# Tuning a minibinder against a ribbon-helix-helix antitoxin

The target is a ribbon-helix-helix domain protein from Eubacteriales, the antitoxin component of a toxin-antitoxin system.

Target sequence, possibly a single domain: MTGRNIARYMRLDRLIPELKDAVDKGTLAMVAAVDLSYLNVKMQKLIQQVAEAEGKKLKSKQALELRKMGKEITKEGIESVLVGKERKKPQSVSAKLPVELYEKYFAQTDAGAVQEILEKALEGYFGKEAAGVWQGRS

Starting binder sequence: SLAALSTPRDKLMVALIEVIGPLVELVDEGLANGDDDDEPDEDPNYVNVPFSYAMYMRLKREFPILMRKLKRRIAELAAQQ

The predicted pose of the binder on its target:
Amino acid sequence: MTGRNIARYMRLDRLIPELKDAVDKGTLAMVAAVDLSYLNVKMQKLIQQVAEAEGKKLKSKQALELRKMGKEITKEGIESVLVGKERKKPQSVSAKLPVELYEKYFAQTDAGAVQEILEKALEGYFGKEAAGVWQGRS
Amino acid sequence: SLAALSTPRDKLMVALIEVIGPLVELVDEGLANGDDDDEPDEDPNYVNVPFSYAMYMRLKREFPILMRKLKRRIAELAAQQ
């Protein structure tokens, strides 16, 4: 363990008792707890209270987001981070497509082109053009 | 049974259903399990496929429509027997 990691973990002494207990019980990851240790006691209590009310465990990325908010932490901001639904709508999503399906319908096609192929196939099916599957317009 | 779905339009419908169903299910599973903290390792059994969120929502809406059309088409073919 490096000296910088040791210094970071010594910050756990700055946690409120409720967050220390969560680390001891394993319900709060140590990396998340270190990030929360940079917040003042008032903010730590608010985060703990909101997390308990929402029935949510605080994840490492959520703890980092809260640390970055710093002085701008509000109850509404904490709820947004913990629920994740209001944070911002994802611009993209990623799916894991089984290789067998990929080979059947998208052989020799870049994964980034799959959406365009599906868009054209849907248009072809529901519109007037009955283009061939996955070949595009011909 | 699916062999009777032989026209180009039938085949396109089947292809759309076969692809869209798993895509929606696997994206739903990923979104339900959490945000970006699921950065899974590369898995050789899967291909990671990006979509816009708007496209994912469209696929989720269109899938039940396609399933209803499939059921109707199967019923039509059975009535021709």
């Amino acid at each position: 363990m490096t000296g910088r990691n040791i210094a970071r973990y010594m910050r756990l002494d700055r946690l409120i008792p409720e967050l220390k207990d969560a680390v001891d019980k394993g319900t709060l990851a140590m990396v998340a707890a270190v990030d929360l240790s940079y917040l003042n006691v008032k903010m730590q209590k608010l985060i703990q209270q909101v997390a308990e009310a929402e029935g949510k465990k605080l994840k490492s990325k959520q703890a980092l987001e809260l640390r970055k908010m710093g002085k701008e932490i509000t109850k509404e901001g904490i709820e947004s981070v913990l629920v994740g639904k209001e944070r911002k709508k994802p611009q993209s999503v990623s799916a894991k497509l089984p290789v067998e399906l990929y080979e059947k319908y998208f052989a020799q096609t870049d994964a980034g082109a799959v959406q365009e192929i599906l868009e054209k196939a849907l248009e072809g099916y529901f519109g007037k053009e009955a283009a061939g599957v996955w070949q595009g317009r011909s | 049974s699916l062999a009777a779905l032989s026209t180009p339009r039938d085949k396109l419908m089947v292809a759309l259903i076969e692809v869209i169903g798993p895509l929606v299910e696997l994206v739903d599973e990923g979104l339900a399990n959490g945000d970006d903290d699921d950065e899974p390792d590369e898995d050789p059994n899967y291909v990671n496929v990006p979509f816009s969120y708007a496209m994912y929502m469209r696929l989720k809406r269109e899938f039940p429509i396609l399933m209803r059309k499939l059921k109707r088409r199967i019923a039509e073919l059975a009535a021709q027997q």

Nothing here has been measured: all structures and effects on binding are a model's predictions.

## The binder's strand and helices

Problem: In the binder's strand, Phe51 pairs its backbone with target Val93 and rests against target Val114, Gln115 and Leu118. What does mutating phenylalanine 51 to methionine do?

Solution: Computed binding goes up sharply, and this mutant becomes the best design so far. Met51 keeps the backbone bond and contacts Val93 and Gln115, while binder Leu12 and Leu16 reach target Trp134. A flexible side chain may let the two surfaces settle together more easily.

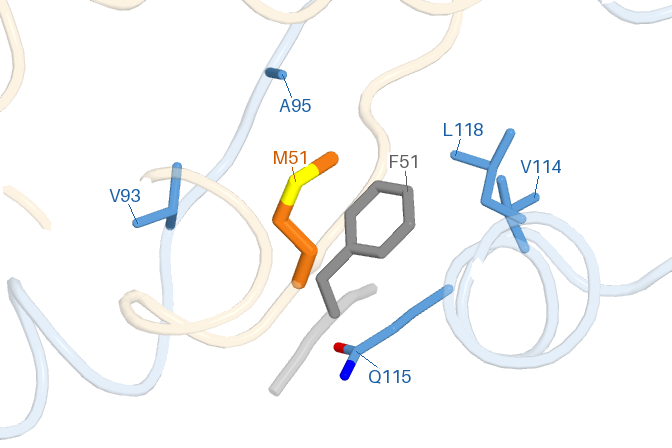
Phenylalanine 51 to methionine, with the old side chain gray, the new one orange, and target residues including Val93 and Gln115 blue. Throughout, dashed lines are the polar contacts of just the one model drawn; some don't hold up in repeat predictions, and the text doesn't count them.

Problem: Binder Leu31 only grazes target Val93. What follows from changing leucine 31 to tyrosine?

Solution: The modelled interaction holds steady, and leucine stays. Even the larger ring merely brushes target Val93 and Ser94.

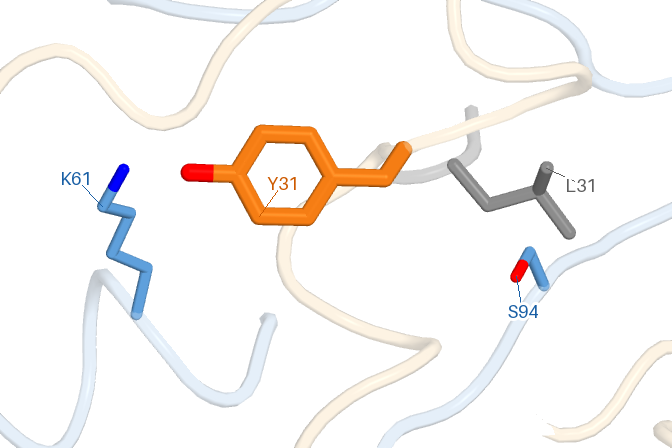
Leucine 31 to tyrosine, with target Lys61 and Ser94.

Problem: Binder Arg9 lies against target Tyr125 and hydrogen-bonds to its backbone, while binder Glu62 touches target Phe126. How does arginine 9 to aspartate with glutamate 62 to arginine fare?

Solution: It scores about level with the best design so far and is set aside. The binder shifts, Asp9 forms a salt bridge with target Lys128, and Arg62 meets target Leu122 and Phe126. New contacts may offset lost ones.

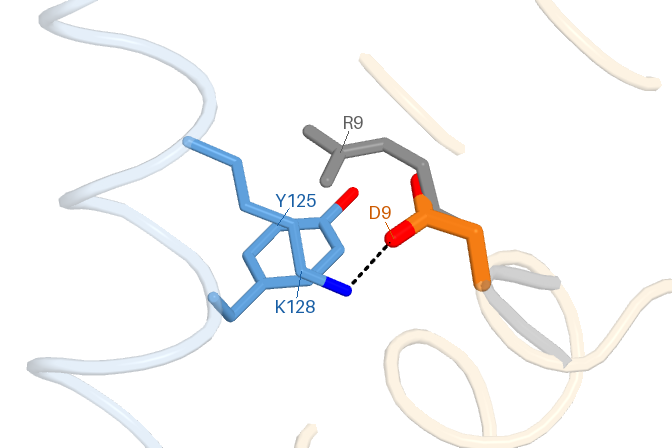
Arginine 9 to aspartate, with target Tyr125 and Lys128.

## The binder's loop and the helical contacts

Problem: Asp37, in the binder's loop, has no lasting contact with the target. What about aspartate 37 to proline?

Solution: This mutation is expected to enhance affinity and is carried forward. Pro37 settles against target Ser92 and Val93, the backbone of binder Asp36 hydrogen-bonds to target Ser94, and binder Asp41 reaches target Lys96. Proline restricts backbone motion, which may steady the loop beside the target's strand.

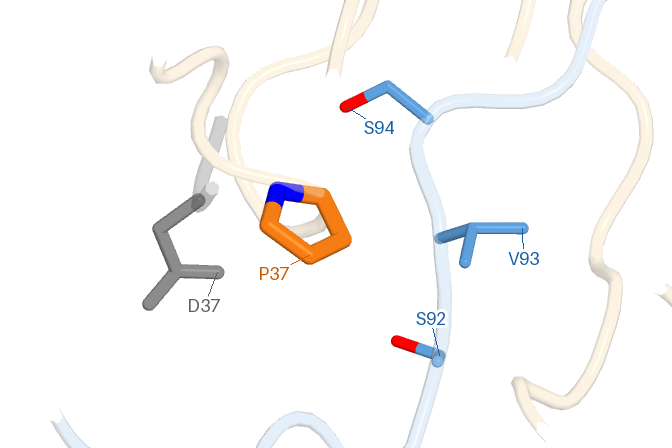
Aspartate 37 to proline, with target Ser92, Val93 and Ser94.

Problem: In the binder's second helix, Ile65 leans on target Phe126. What is the effect of isoleucine 65 to leucine?

Solution: Computed binding barely moves, so isoleucine remains. Leucine, similar in size and equally nonpolar, touches the same ring.

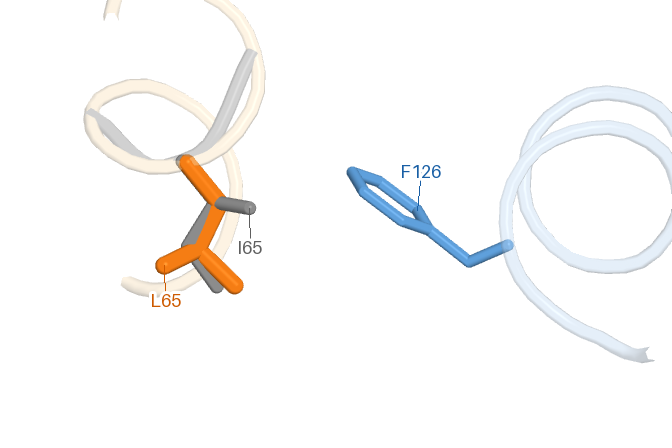
Isoleucine 65 to leucine, with target Phe126.

Problem: Leu16, in the binder's first helix, contacts target Ala121, Leu122, Tyr125 and Trp134. How does leucine 16 to valine compare?

Solution: The modelled interaction gets much weaker, and the mutant is dropped. Val16 only skims Ala121 and Leu122, so it is probably too short to fill this hydrophobic space.

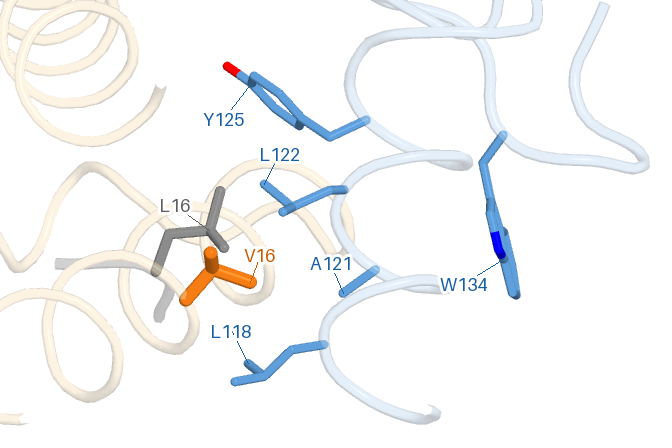
Leucine 16 to valine, with target Leu118, Ala121, Leu122, Tyr125 and Trp134.

Problem: At the end of the binder's loop, Asn45 shares a backbone hydrogen bond with target Val99. What does asparagine 45 to arginine do?

Solution: Predicted affinity is much the same, and asparagine stays. Arg45 makes the same bond, which needs no particular side chain.

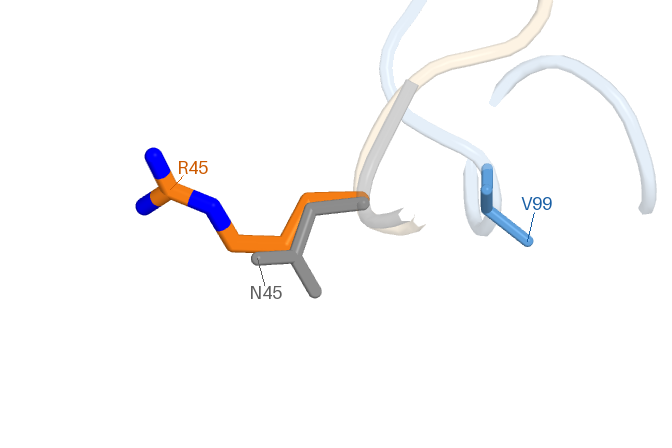
Asparagine 45 to arginine, with target Val99.

Problem: Binder Ile65 still rests on target Phe126. What happens with isoleucine 65 to methionine?

Solution: The mutant roughly ties with the best design so far and is not kept. Methionine also reaches Phe126, suggesting that several nonpolar shapes serve here.

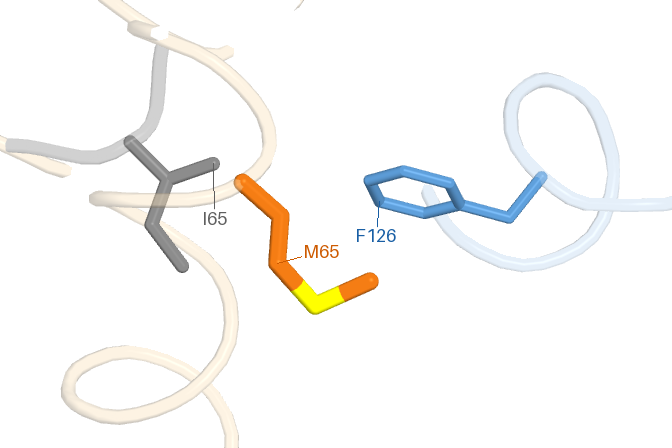
Isoleucine 65 to methionine, with target Phe126.

## The paired strands and the target's aromatic patch

Problem: Binder Met13 touches target Tyr125. In the binder's strand, Val49 pairs with target Ala95 and contacts both it and target Val114. How does methionine 13 to tryptophan with valine 49 to arginine fare?

Solution: Computed binding goes down steeply, and both are discarded. Trp13 adds a hydrogen bond to Tyr125, and Arg49 one to target Tyr102, but binder Pro50 loses target Ala111 and Gly112. A long, charged side chain may fit poorly at the largely nonpolar site around position 49, though either mutation could be responsible.

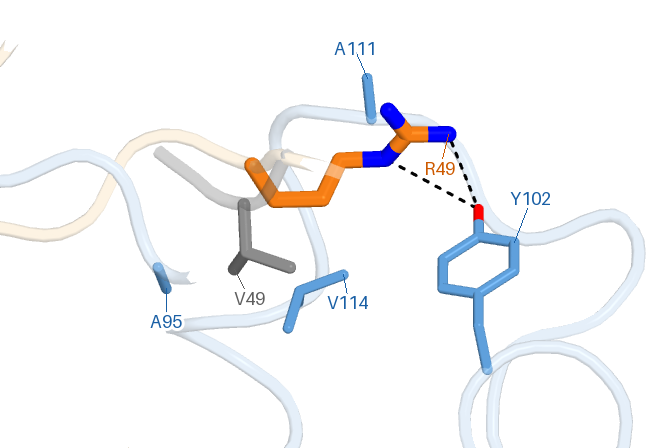
Valine 49 to arginine, with target Ala95, Tyr102, Ala111 and Val114.

Problem: Binder Val47 pairs with target Leu97 and touches target Val99 and Tyr102, while binder Arg58 lies against target Leu122. What comes of valine 47 to proline with arginine 58 to threonine?

Solution: Little change in affinity is expected, and neither is adopted. Thr58 hardly reaches Leu122, but Pro47 preserves valine's contacts. Proline has no amide hydrogen, so its backbone bond presumably uses the carbonyl.

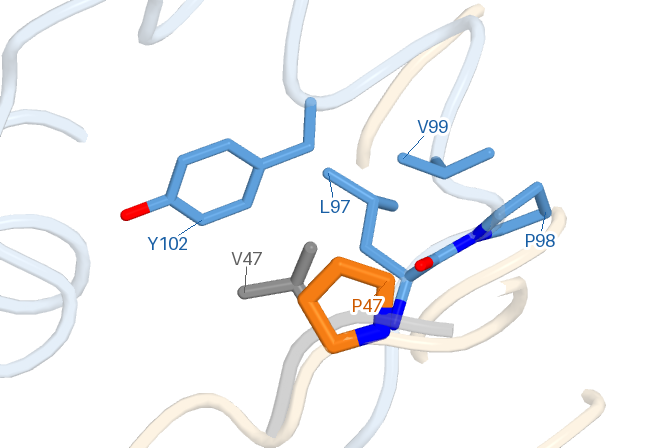
Valine 47 to proline, with target Leu97, Pro98, Val99 and Tyr102.

Problem: Tyr46, in the binder's strand, spans target Lys96, Leu97 and Pro98, and binder Lys69 lies along target Tyr125 and Phe126. What about tyrosine 46 to valine with lysine 69 to valine?

Solution: The pair scores below the best design so far and is dropped. Val46 retains only Lys96, and Val69 just grazes Tyr125. Shorter reach is a plausible cause, though the two effects are not separated.

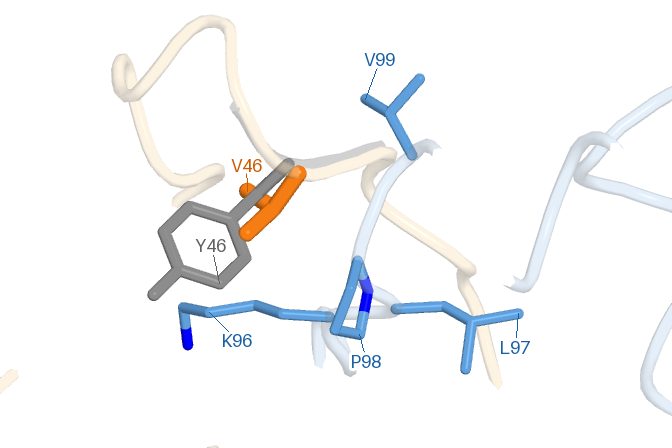
Tyrosine 46 to valine, with target Lys96, Leu97 and Pro98.

Problem: In the binder's second helix, Tyr56 touches target Val93, and Leu66 sits against target Tyr125 and Phe126. What follows from tyrosine 56 to phenylalanine with leucine 66 to glutamine?

Solution: Together they are expected to reduce affinity greatly, so neither is kept. Phe56 still touches Val93, whereas Gln66 loses Phe126. A polar amide may suit this aromatic patch poorly, but neither mutation is tested alone.

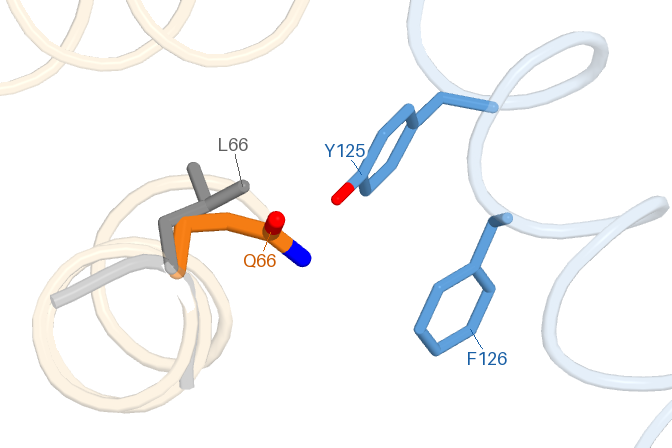
Leucine 66 to glutamine, with target Tyr125 and Phe126.

Problem: Farther along that helix, binder Lys69 contacts target Tyr125 and Phe126. What does lysine 69 to aspartate do?

Solution: The modelled interaction is about as strong as before, and lysine stays. Asp69 gives up Phe126 but hydrogen-bonds to Tyr125, perhaps an even trade.

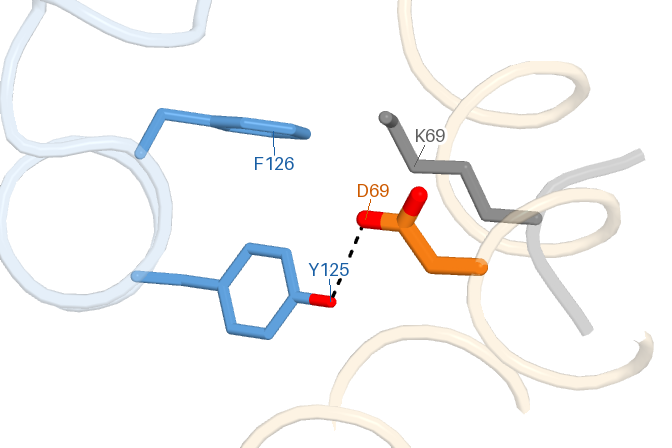
Lysine 69 to aspartate, with target Tyr125 and Phe126.

## Where the first helix meets the target's strand

Problem: Binder Leu26 rests on target Lys96, while binder Gly30 makes no consistent contact. How does leucine 26 to serine with glycine 30 to lysine compare?

Solution: The modelled interaction gets stronger, and both mutations join the best design so far. Ser26 still touches Lys96 and now hydrogen-bonds to its backbone, while Lys30 bonds to the backbone of target Ser94. Polar side chains may satisfy exposed groups on this strand, although the credit belongs to the pair.

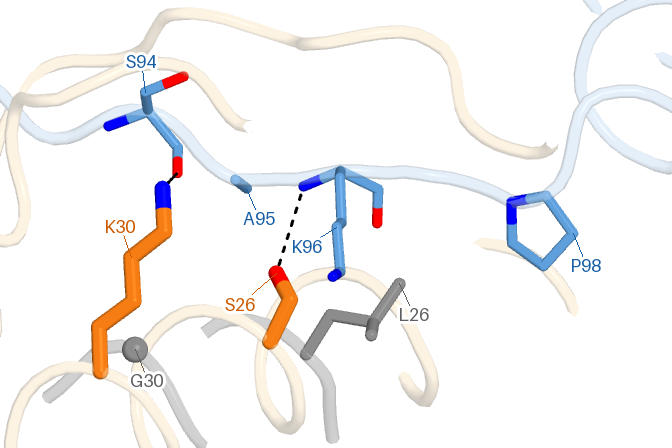
Leucine 26 to serine and glycine 30 to lysine, with target Ser94, Ala95 and Lys96.

Problem: Binder Leu23 now contacts target Ala95, Lys96 and Leu97, and binder Tyr46 covers target Lys96 through Pro98. What happens with leucine 23 to arginine and tyrosine 46 to histidine?

Solution: This mutant scores far below the best design so far and is discarded. His46 keeps tyrosine's partners, while Arg23 brings a positive charge close to that of Lys96. Repulsion and lost packing are likely causes, though histidine may contribute.

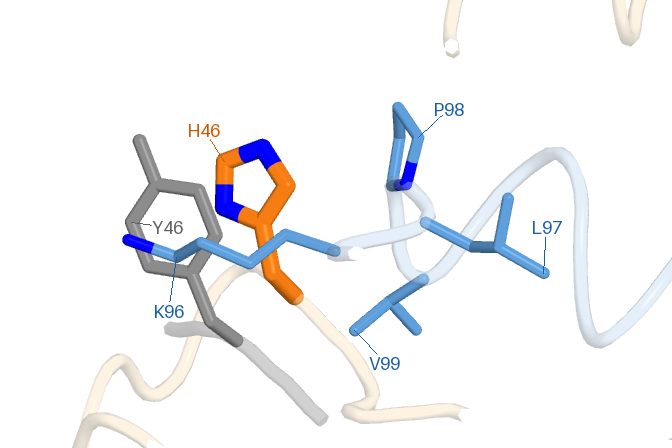
Tyrosine 46 to histidine, with target Lys96, Leu97 and Pro98.

Problem: With binder Leu23 against the same target residues, what is the effect of leucine 23 to tyrosine alone?

Solution: Computed binding goes down, so leucine remains. Tyr23 keeps those neighbors and adds target Val114 and Leu118, so the contacts do not explain the decline. The ring may be too bulky, or its hydroxyl costly to bury.

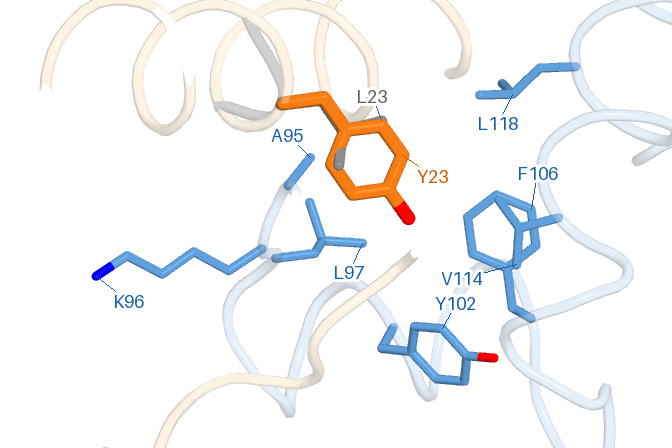
Leucine 23 to tyrosine, with target residues including Ala95, Lys96, Leu97, Val114 and Leu118.

## The second helix and the loop

Problem: Binder Glu62 lies against target Leu122 and Phe126. What about glutamate 62 to leucine?

Solution: Predicted affinity hardly changes, and glutamate stays. Leucine touches the same pair, suggesting that the charge matters little.

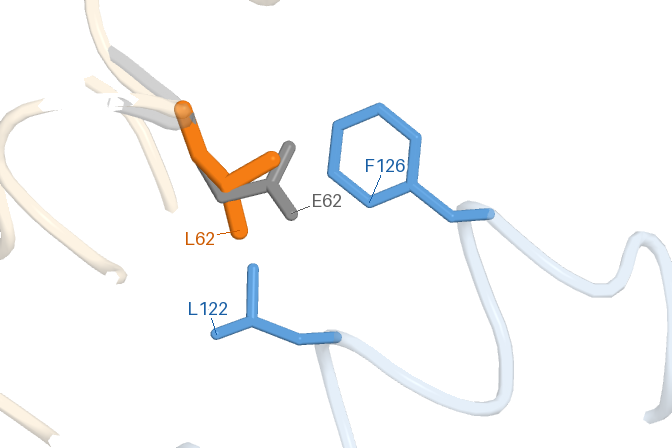
Glutamate 62 to leucine, with target Leu122 and Phe126.

Problem: Binder Arg58 leans on target Leu122. How does arginine 58 to threonine fare by itself?

Solution: It scores on a par with the best design so far and is not adopted. Thr58 has no stable target contact, so arginine's probably adds little.

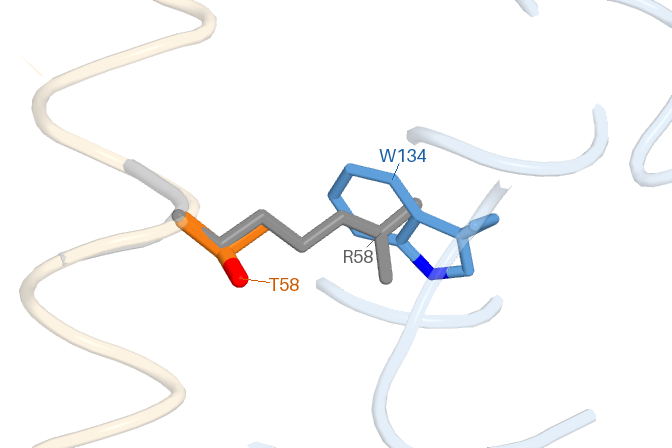
Arginine 58 to threonine, with target Trp134.

Problem: In the binder's loop, Asp38 touches and hydrogen-bonds to target Ser92. What does aspartate 38 to asparagine do?

Solution: Computed binding stays about level, and aspartate is retained. Asn38 keeps the hydrogen bond, which apparently needs no negative charge.

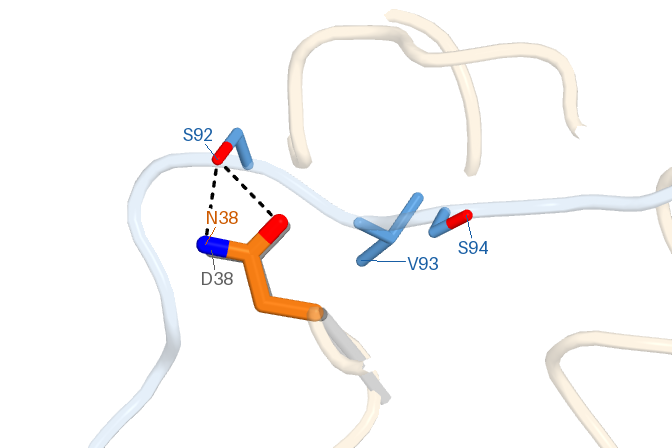
Aspartate 38 to asparagine, with target Ser92, Val93 and Ser94.

## The whole interface

The best design overall scores far above the start. It carries phenylalanine 51 to methionine, aspartate 37 to proline, leucine 26 to serine and glycine 30 to lysine.

Its sequence: SLAALSTPRDKLMVALIEVIGPLVESVDEKLANGDDPDEPDEDPNYVNVPMSYAMYMRLKREFPILMRKLKRRIAELAAQQ

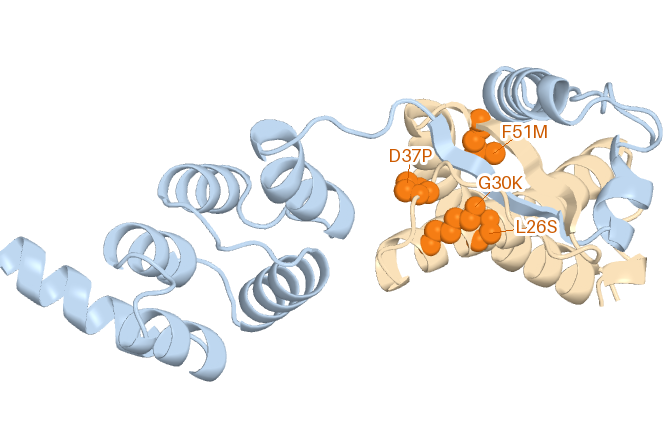
The final complex, with the target pale blue, the binder pale orange and the side chains that differ from the start as orange spheres.

The predictions favor a binder that pairs with the target's strand while covering its hydrophobic helical surface. Binder positions 47, 49 and 51 supply backbone bonds to target Leu97, Ala95 and Val93, with methionine preferred over phenylalanine at 51. Beside that strand, the favored binder residues are proline at 37 and the hydrogen-bonding pair Ser26 and Lys30. Leucines at binder positions 16 and 23 provide nonpolar packing, and paired mutations suggest, less surely, keeping binder Tyr46, Val49 and Leu66.

The predictions argue against shortening binder position 16 or placing tyrosine at 23, and probably against arginine at 23 or 49 and glutamine at 66. Binder positions 31, 38, 45, 58, 62 and 65 accept the substitutions tried with little change in computed binding.